# Reading the side chains of a minibinder against sigma-24

Our target is RNA polymerase subunit sigma-24 from Verrucomicrobiota, possibly just one domain of it: MDSPDTETLFVAELTKAQTKMRIYLAKLLANSPSTDDVLQECNKVLWVKRDDWDPETIFLKWAYRVCFFQVKAYFRNQSREKLVFNDELLEIMGREEPDLATPKEREVAMNQCLQKLDVHERSLLLERYQGELSVDQIAKREGIPANTLSQKFLRLRHQLLICIQSNLQTI

Our starting binder has 69 residues: MLTEKELRKIRKKARKESKKTGKSPVEVASELAEKAGHEEAAEMFERAAEEGLEDLPGVALMVMLDYVP

This is the structural model for those sequences.
């Protein structure tokens, strides 16, 4: 069924995809220690289903879909680990295909989405990620508990990711 | 696995080295990420440098959003 040339192409594509698959899984699993185990399950599934891959399609798109299903299966079977993200956010994050946009296109989308944030919240986010102050230092200045500010940064990060992905879907 | 702390360190070091050598700070960030074993982040910095992006804080934010859980 598979020719030697087809299997050689498949192995090359799978090898090239490993780093991107791992980062995609780490994102969805919130950097769980299980990330590498889930990656290996994805590799097994991709290998078993290799005859289903159409070489004229983008391998990484298919690989990400397998990875997403494996993340969903992992959380379904794992009673001790709850989703770090709510179901809606996880579905949106899992649909993102980050490697299909150029860095310049993504920068434009990110800047547009930053403009949509409340002015104070945008300033806090940029100060947190581009400035010199720690969360504790910013929280002291703002007069709120550090944990409250950390949750605000998590919410703002997720809002930004959703917005960026929405803007890139027009491509 | 790349952390927020490591990314901040790479950004600061890349700016300092860029001032000394005249190299693009985004290109230097790619080299530092590669040296630290963060291949996907290094590739993103490299692709950004190849497209002429010079805003290191902005590119580093993109790396954080995509590659730092």
């Amino acid at each position: 069924m598979d020719s030697p040339d087809t299997e050689t192409l498949f192995v090359a594509e799978l090898t090239k995809a490993q780093t991107k698959m791992r980062i995609y899984l780490a994102k969805l699993l919130a950097n769980s220690p299980s990330t590498d185990d889930v990656l290996q399950e994805c590799n097994k599934v991709l290998w078993v289903k290799r005859d289903d891959w159409d070489p004229e399609t983008i391998f990484l798109k298919w690989a990400y879909r397998v990875c997403f299903f494996q993340v969903k299966a992992y959380f379904r079977n794992q009673s001790r680990e709850k989703l770090v993200f709510n179901d809606e956010l996880l579905e949106i994050m899992g649909r993102e295909e980050p490697d299909l946009a150029t860095p310049k296109e993504r920068e434009v989308a990110m800047n547009q989405c930053l403009q949509k944030l409340d002015v104070h919240e945008r300033s806090l986010l940029l100060e947190r990620y581009q400035g010199e102050l720690s969360v504790d230092q910013i929280a002291k200045r703002e007069g709120i508990p550090a944990n409250t500010l950390s949750q605000k940064f998590l919410r703002l990060r997720h809002q930004l990711l959703i917005c960026i992905q929405s803007n890139l879907q027009t491509i | 696995m790349l952390t927020e702390k490591e990314l901040r360190k790479i950004r600061k070091k890349a700016r300092k080295e860029s001032k000394k050598t005249g190299k693009s700070p985004v290109e230097v960030a790619s080299e530092l990420a590669e040296k630290a074993g963060h291949e996907e982040a290094a590739e993103m910095f490299e692709r950004a440098a190849e497209e002429g992006l010079e805003d290191l804080p902005g590119v580093a934010l993109m790396v954080m959003l995509d590659y730092v859980p």

The site has three parts. Target residues T19 to N31 meet the binder's E40, Y67 and two ends. Target P103 to M110 face helix 3, the following loop and helix 4. Target R128 to E132, with R157 nearby, lie against helices 1 and 4.

Every structure and change in binding here comes from computation, and none has been observed experimentally. We compare each variant with the baseline, the best design so far. Mutations are always in the binder, and any residue numbered above 69 belongs to the target.

## V68A

V68A is predicted to be damaging. In the binder's tail, valine makes a backbone hydrogen bond to target R157, while alanine only grazes R157 and target N31. Alanine has the same backbone atoms, so the branched side chain may help by positioning the tail. We keep valine.

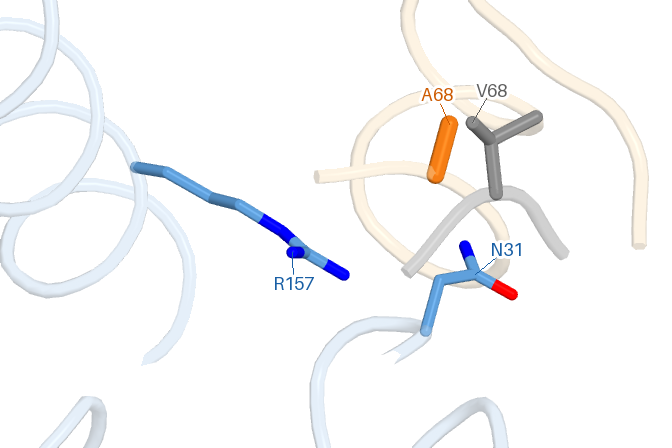
V68A near target N31 and R157, with the old side chain gray, the new one orange and target residues blue. Here and below, any dashes link polar atoms that lie close in one sampled model; a bond that most other predictions lack is treated as absent in the text.

## M44Y

With M44Y, the modelled interaction gets stronger. Methionine on helix 3 hardly reaches target P103, but tyrosine rests against both P103 and R106. A flat aromatic ring suits the proline ring and the long arginine side chain, which probably outweighs some packing lost by binder M62 and L65. Y44 joins the baseline.

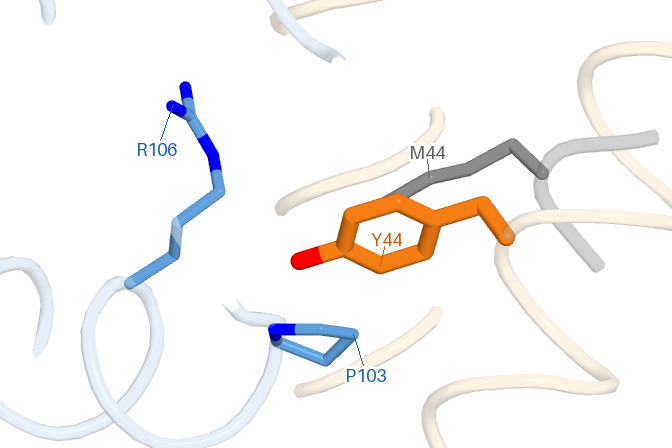
M44Y with target P103 and R106.

## E40D + Y44S + E51S

E40D + Y44S + E51S is expected to reduce affinity. All three mutations shorten helix 3 side chains. D40 loses target T19 and K20, S44 loses P103 and R106, and S51 still touches P103 but gives up the hydrogen bond to the K104 backbone. This face seems to need reach, though we cannot apportion the loss. The baseline stands.

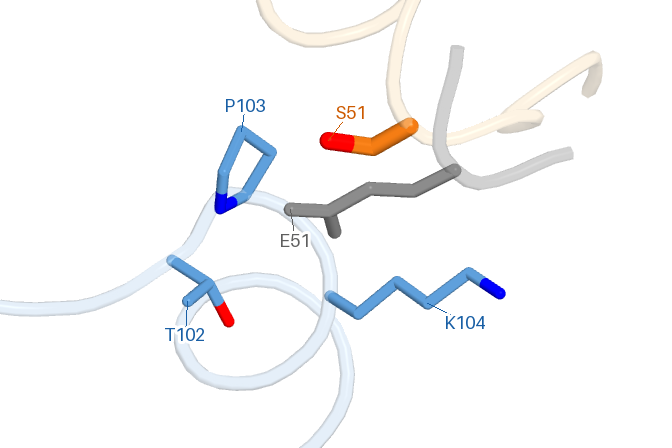
E51S beside target T102, P103 and K104.

## L53Y + L61T + M64Y

The modelled interaction gets much weaker with L53Y + L61T + M64Y. Loop residue L53 nestles against target P103, K104 and E107, whereas tyrosine only skims the last two. On helix 4, T61 keeps M110 and Y129 and adds a hydrogen bond to Q130, while Y64 keeps Y129 but loses the backbone bond to R157. The original aliphatic side chains may simply fit better, and we retain them.

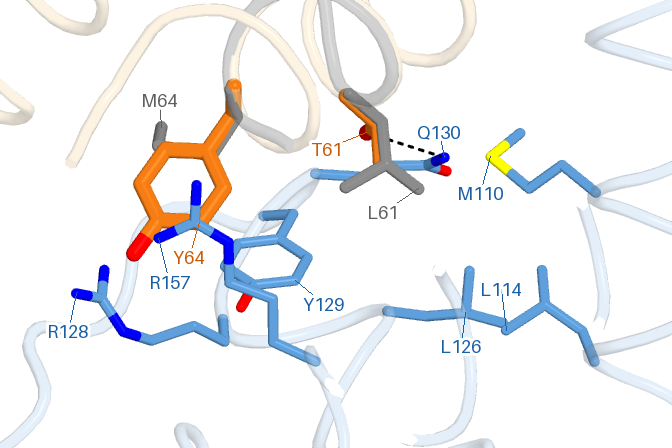
L61T and M64Y among target residues including M110, Y129, Q130 and R157.

## K12H + M64E + P69G

K12H + M64E + P69G is predicted to be severely damaging, and we drop it. E64 does form salt bridges with target R128 and R157 and a hydrogen bond to Y129. But H12 loses the salt bridge to E132, G69 lets go of target A26 and N31, and binder R11 and P57 lose bonds to Q130. New charge pairs do not guarantee a better interface overall.

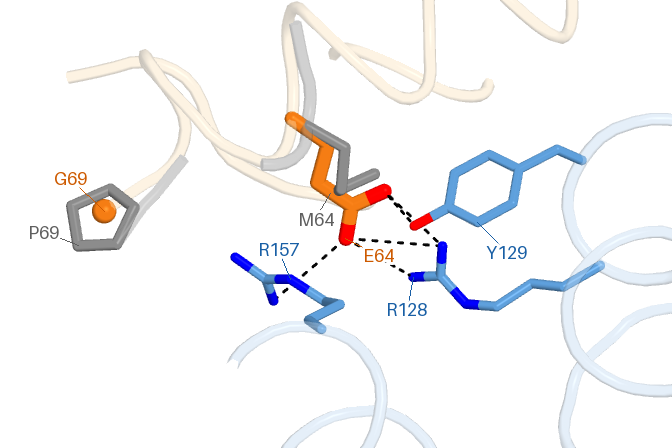
M64E and P69G with target R128, Y129 and R157, the old binder laid onto the new pose.

## A60V

A60V is predicted to be tolerated, with essentially no change. Neither residue at this helix 4 position makes lasting contact with the target, so the added bulk presumably has little to act on. Elsewhere, binder M62 gains target I164 and M64 loses its backbone bond to R157. Alanine stays.

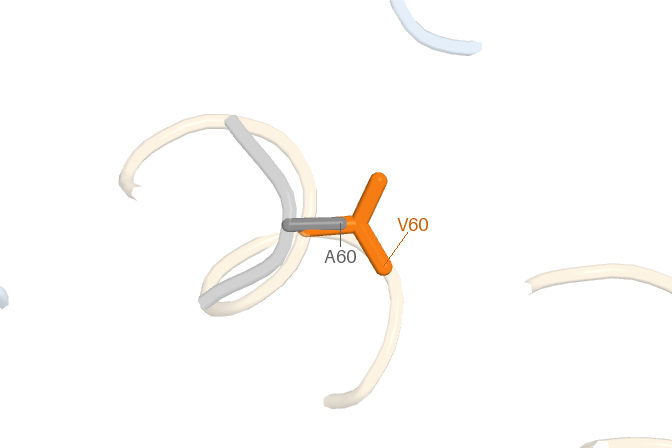
A60V, with no target residue close enough to be drawn.

## R8F + P57R + D66L

R8F + P57R + D66L is expected to enhance affinity. On helix 1, R8 puts a positive charge beside target R128, and phenylalanine replaces that likely repulsion with packing against R128 and Y129. R57 adds a hydrogen bond to the Q130 backbone, and L66 trades a salt bridge with R106 for nonpolar contact. Binder E4 also picks up Y129 and R157, although K12 loses E132. We cannot credit one mutation, and all three enter the baseline.

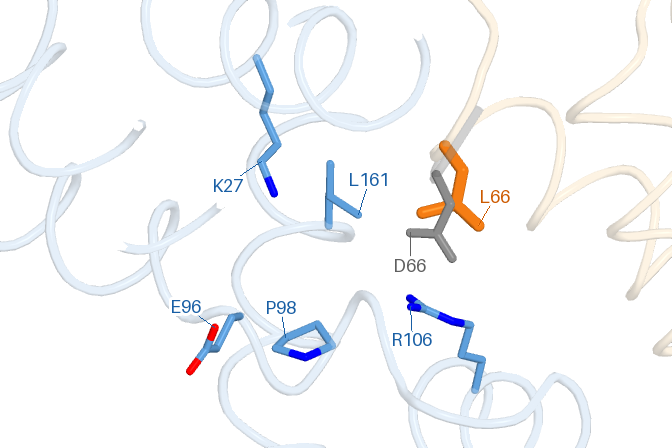
D66L surrounded by target K27, E96, P98, R106 and L161.

## R57N

R57N leaves the modelled interaction about as strong as before. At the start of helix 4, asparagine still lies against target Q130 but lacks arginine's hydrogen bonds. That suggests those bonds, and the charge, add little here. With nothing gained, we keep R57.

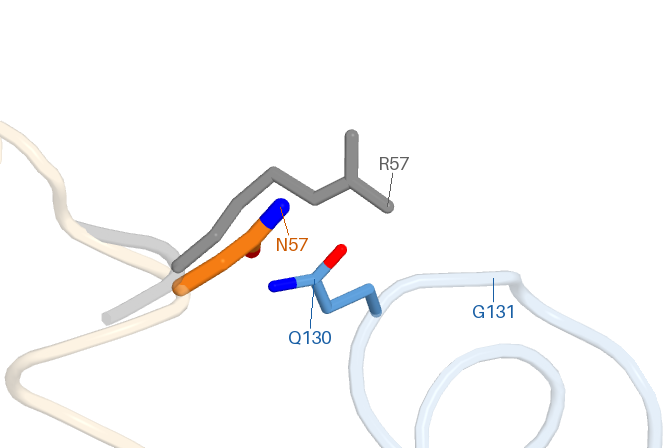
R57N next to target Q130 and G131.

## E4P

E4P weakens the modelled interaction. Glutamate on helix 1 forms salt bridges with target R128 and R157 and a hydrogen bond to Y129, while proline merely brushes R128. Nearby, binder F8 slips off R128 and Y129. Losing an acid between arginines is a plausible cause, and proline may also disturb the helix. E4 stays.

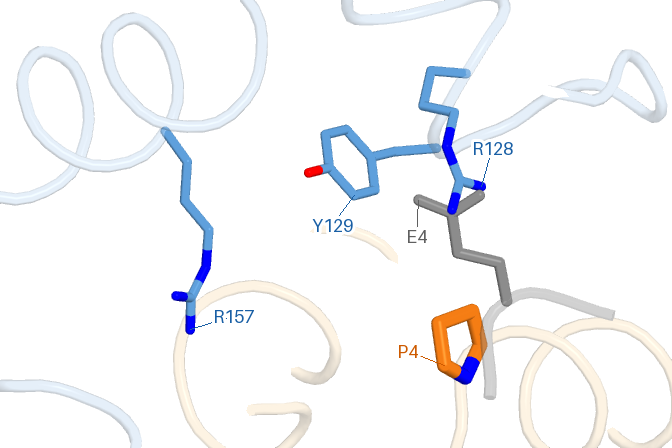
E4P facing target R128, Y129 and R157.

## E40Q + A48V

E40Q + A48V is expected to reduce affinity sharply. E40 lies against target T19 and I23, but glutamine finds no stable partner, and binder Y67 loses I23 too. Position 48, also on helix 3, touches P103 as either alanine or valine. The larger valine might crowd that spot, though the contacts do not settle why the loss is so large. We take neither.

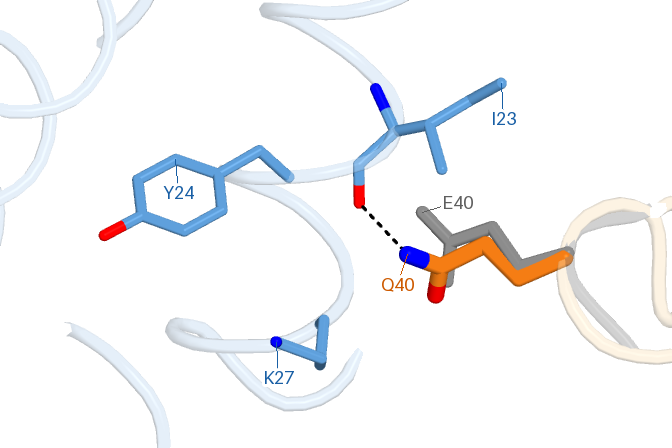
E40Q with target I23, Y24 and K27, the old binder laid onto the new pose.

## E40I + R47Q

E40I + R47Q is predicted to be advantageous. Isoleucine covers target T19, I23 and now K20, while Q47 keeps arginine's contact with P103. Binder M1 also gains target I23 and A26, and the L66 backbone bonds to target K27. A hydrophobic residue plausibly suits I23 and the carbon atoms of its neighbours, but removing the charge at 47 could contribute too. Both mutations go into the baseline.

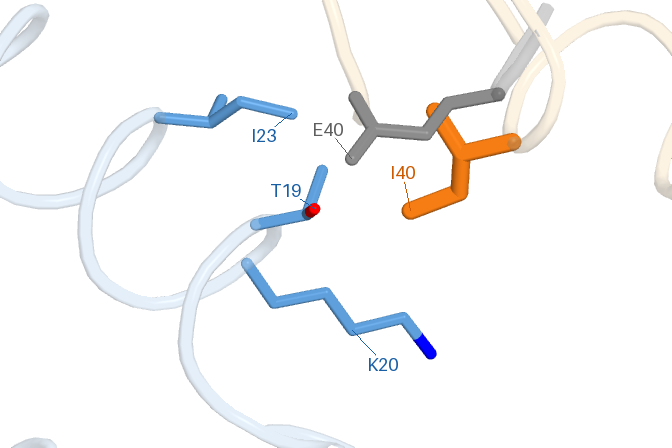
E40I against target T19, K20 and I23.

## M64A

M64A is expected to reduce affinity. Alanine still touches target Y129 and keeps the backbone bond to R157, but it no longer packs against that arginine. Binder F8 also leaves R128 and Y129. Methionine's long, flexible side chain probably fills this space in a way a methyl group cannot, so M64 remains.

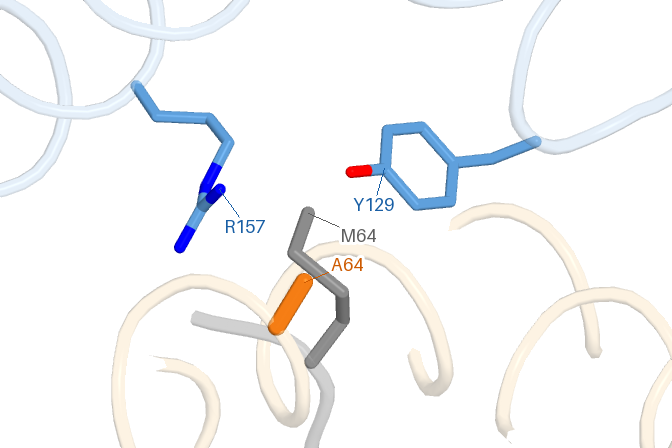
M64A with target Y129 and R157.

## F8Y + Y44F + E51Q

Under F8Y + Y44F + E51Q, the modelled interaction gets weaker. Y8 hydrogen-bonds to target E132 instead of lying on R128 and Y129, and binder E4 loses its bonds to Y129 and R157. F44 preserves tyrosine's contacts, and Q51 keeps the bond to K104 while shifting its packing there from P103. The rearrangement around helix 1 is a reasonable suspect, though not isolated. The baseline is unchanged.

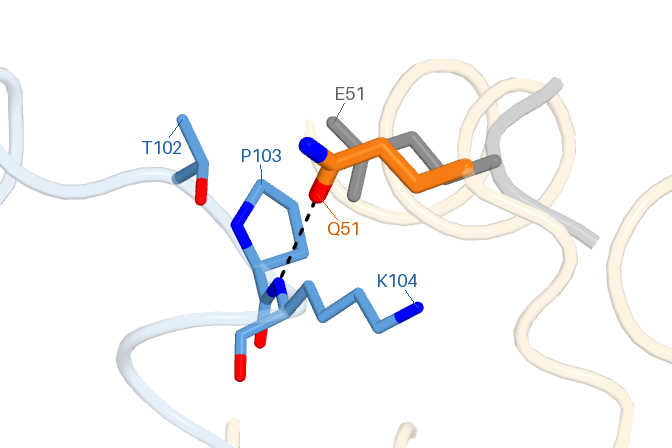
E51Q near target T102, P103 and K104.

## E4L + R11S + Y67D

E4L + R11S + Y67D is predicted to be very damaging. L4 touches target Y129 but cannot make salt bridges. S11, on helix 1, is too short to replace arginine's hydrogen bonds to the Y129 and G131 backbone. D67 abandons target I23, and binder M1 leaves that region too. Polar anchoring and hydrophobic cover disappear together, and either may matter. We discard the variant.

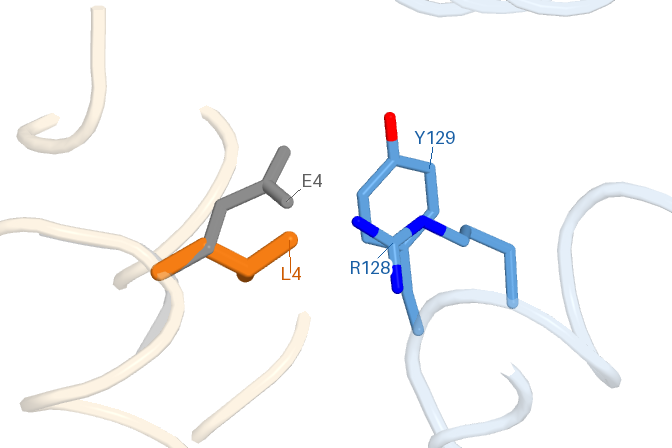
E4L with target R128 and Y129, the old binder laid onto the new pose.

## Y67F

Y67F is expected to reduce affinity. Both rings, at the end of helix 4, sit against target I23, so the direct contact does not explain the result. Binder M1 does lose target R22, I23 and A26, hinting that the hydroxyl indirectly supports the local arrangement. Tyrosine stays.

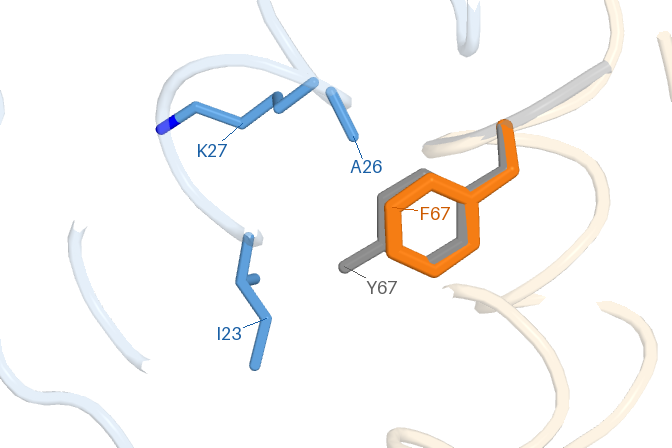
Y67F beside target I23, A26 and K27, the old binder laid onto the new pose.

## F8L + P69K

The modelled interaction weakens with F8L + P69K. Leucine keeps target Y129 but loses R128. The terminal proline rests on target A26 and K27, whereas lysine makes only glancing contacts, including one with the similarly charged R157. Binder E4 also loses its salt bridge to R157. Both rings may supply packing that their replacements cannot, and we keep them.

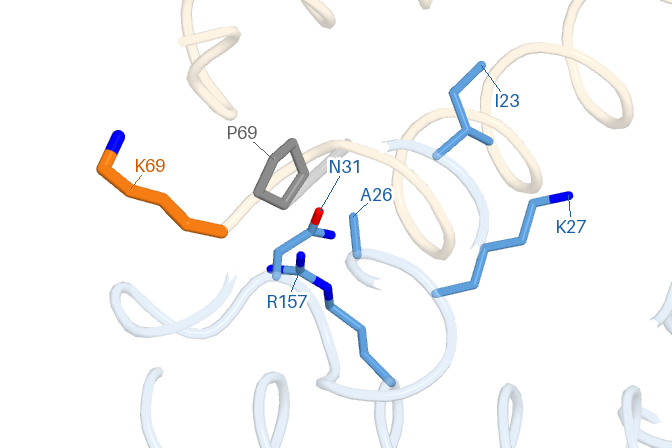
P69K among target I23, A26, K27, N31 and R157.

## E4F + R11M + E51Y

E4F + R11M + E51Y is expected to reduce affinity greatly. F4 lies on target R128 and Y129 without glutamate's polar bonds, and M11 makes no lasting contact. Y51 touches T102 and P103 but loses the hydrogen bond to K104. Nonpolar contact appears to be a poor substitute for this set of polar interactions, and the baseline holds.

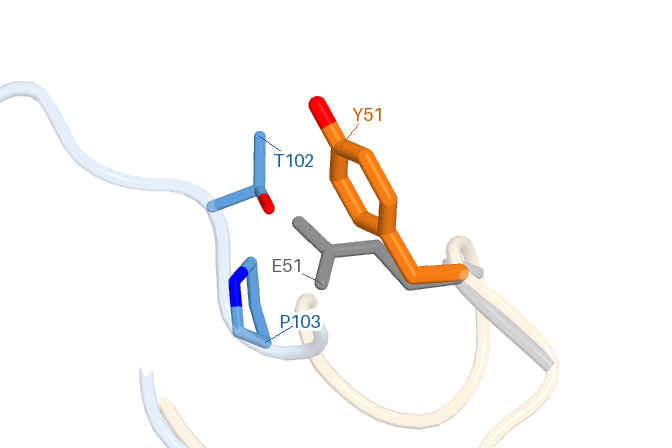
E51Y with target T102 and P103, the old binder laid onto the new pose.

## E4M + R11Y

With E4M + R11Y, the modelled interaction becomes far weaker. M4 touches target Y129 but loses the salt bridges, and Y11 only grazes Q130, leaving arginine's bonds to the target backbone unreplaced. Every variant that changes both positions fares much worse, consistent with this charged pair anchoring helix 1. We keep E4 and R11.

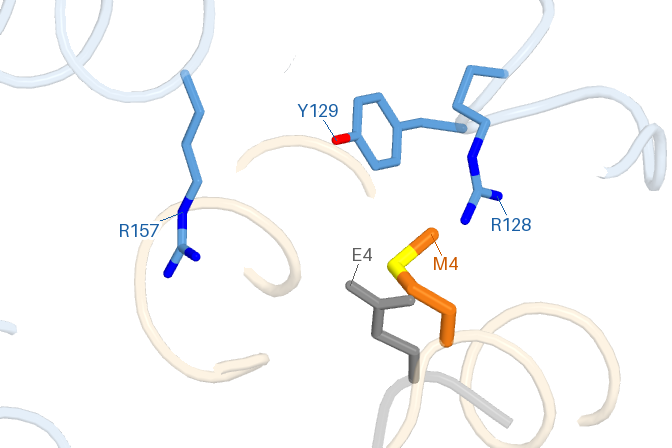
E4M near target R128, Y129 and R157.

## What this target wants

The best design carries R8F + E40I + M44Y + R47Q + P57R + D66L. It is predicted to bind far better than the start, with a confidently modelled interface: MLTEKELFKIRKKARKESKKTGKSPVEVASELAEKAGHEIAAEYFEQAAEEGLEDLRGVALMVMLLYVP

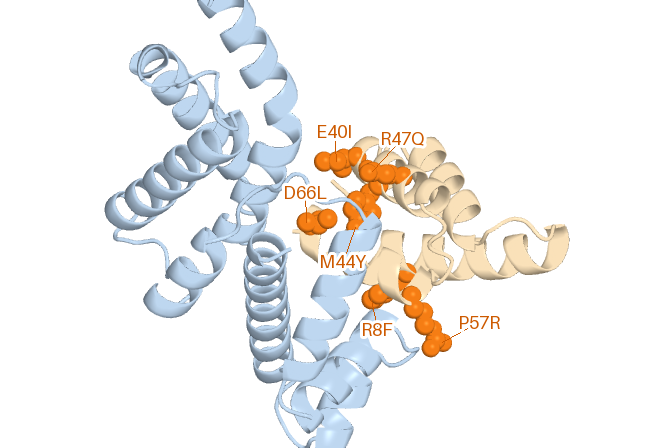
The final complex, with the target pale blue, the binder pale orange and side chains that differ from the start as orange spheres.

Around target R128 to G131, the predictions favor an acid at binder position 4 to bridge R128 and R157, arginine at 11 to bond with the target backbone, and phenylalanine at 8 against R128 and Y129. Position 11 only changes alongside 4, so its own contribution is less certain.

Elsewhere they mostly favor well-fitted packing. That means tyrosine at 44 against P103 and R106, methionine at 64 against Y129 and R157, tyrosine at 67 on target I23, and valine at 68. With support only from combined mutations, they also favor isoleucine at 40, leucines at 53, 61 and 66, glutamate at 51 and proline at 69. Positions 57 and 60 tolerate the single substitutions tried.

The predictions argue against removing the charges at 4 and 11, shortening the contact residues of helix 3, or trimming 64 and 68 to alanine. Even a conservative change such as Y67F can cost predicted affinity, so judge each mutation by what happens across the whole interface.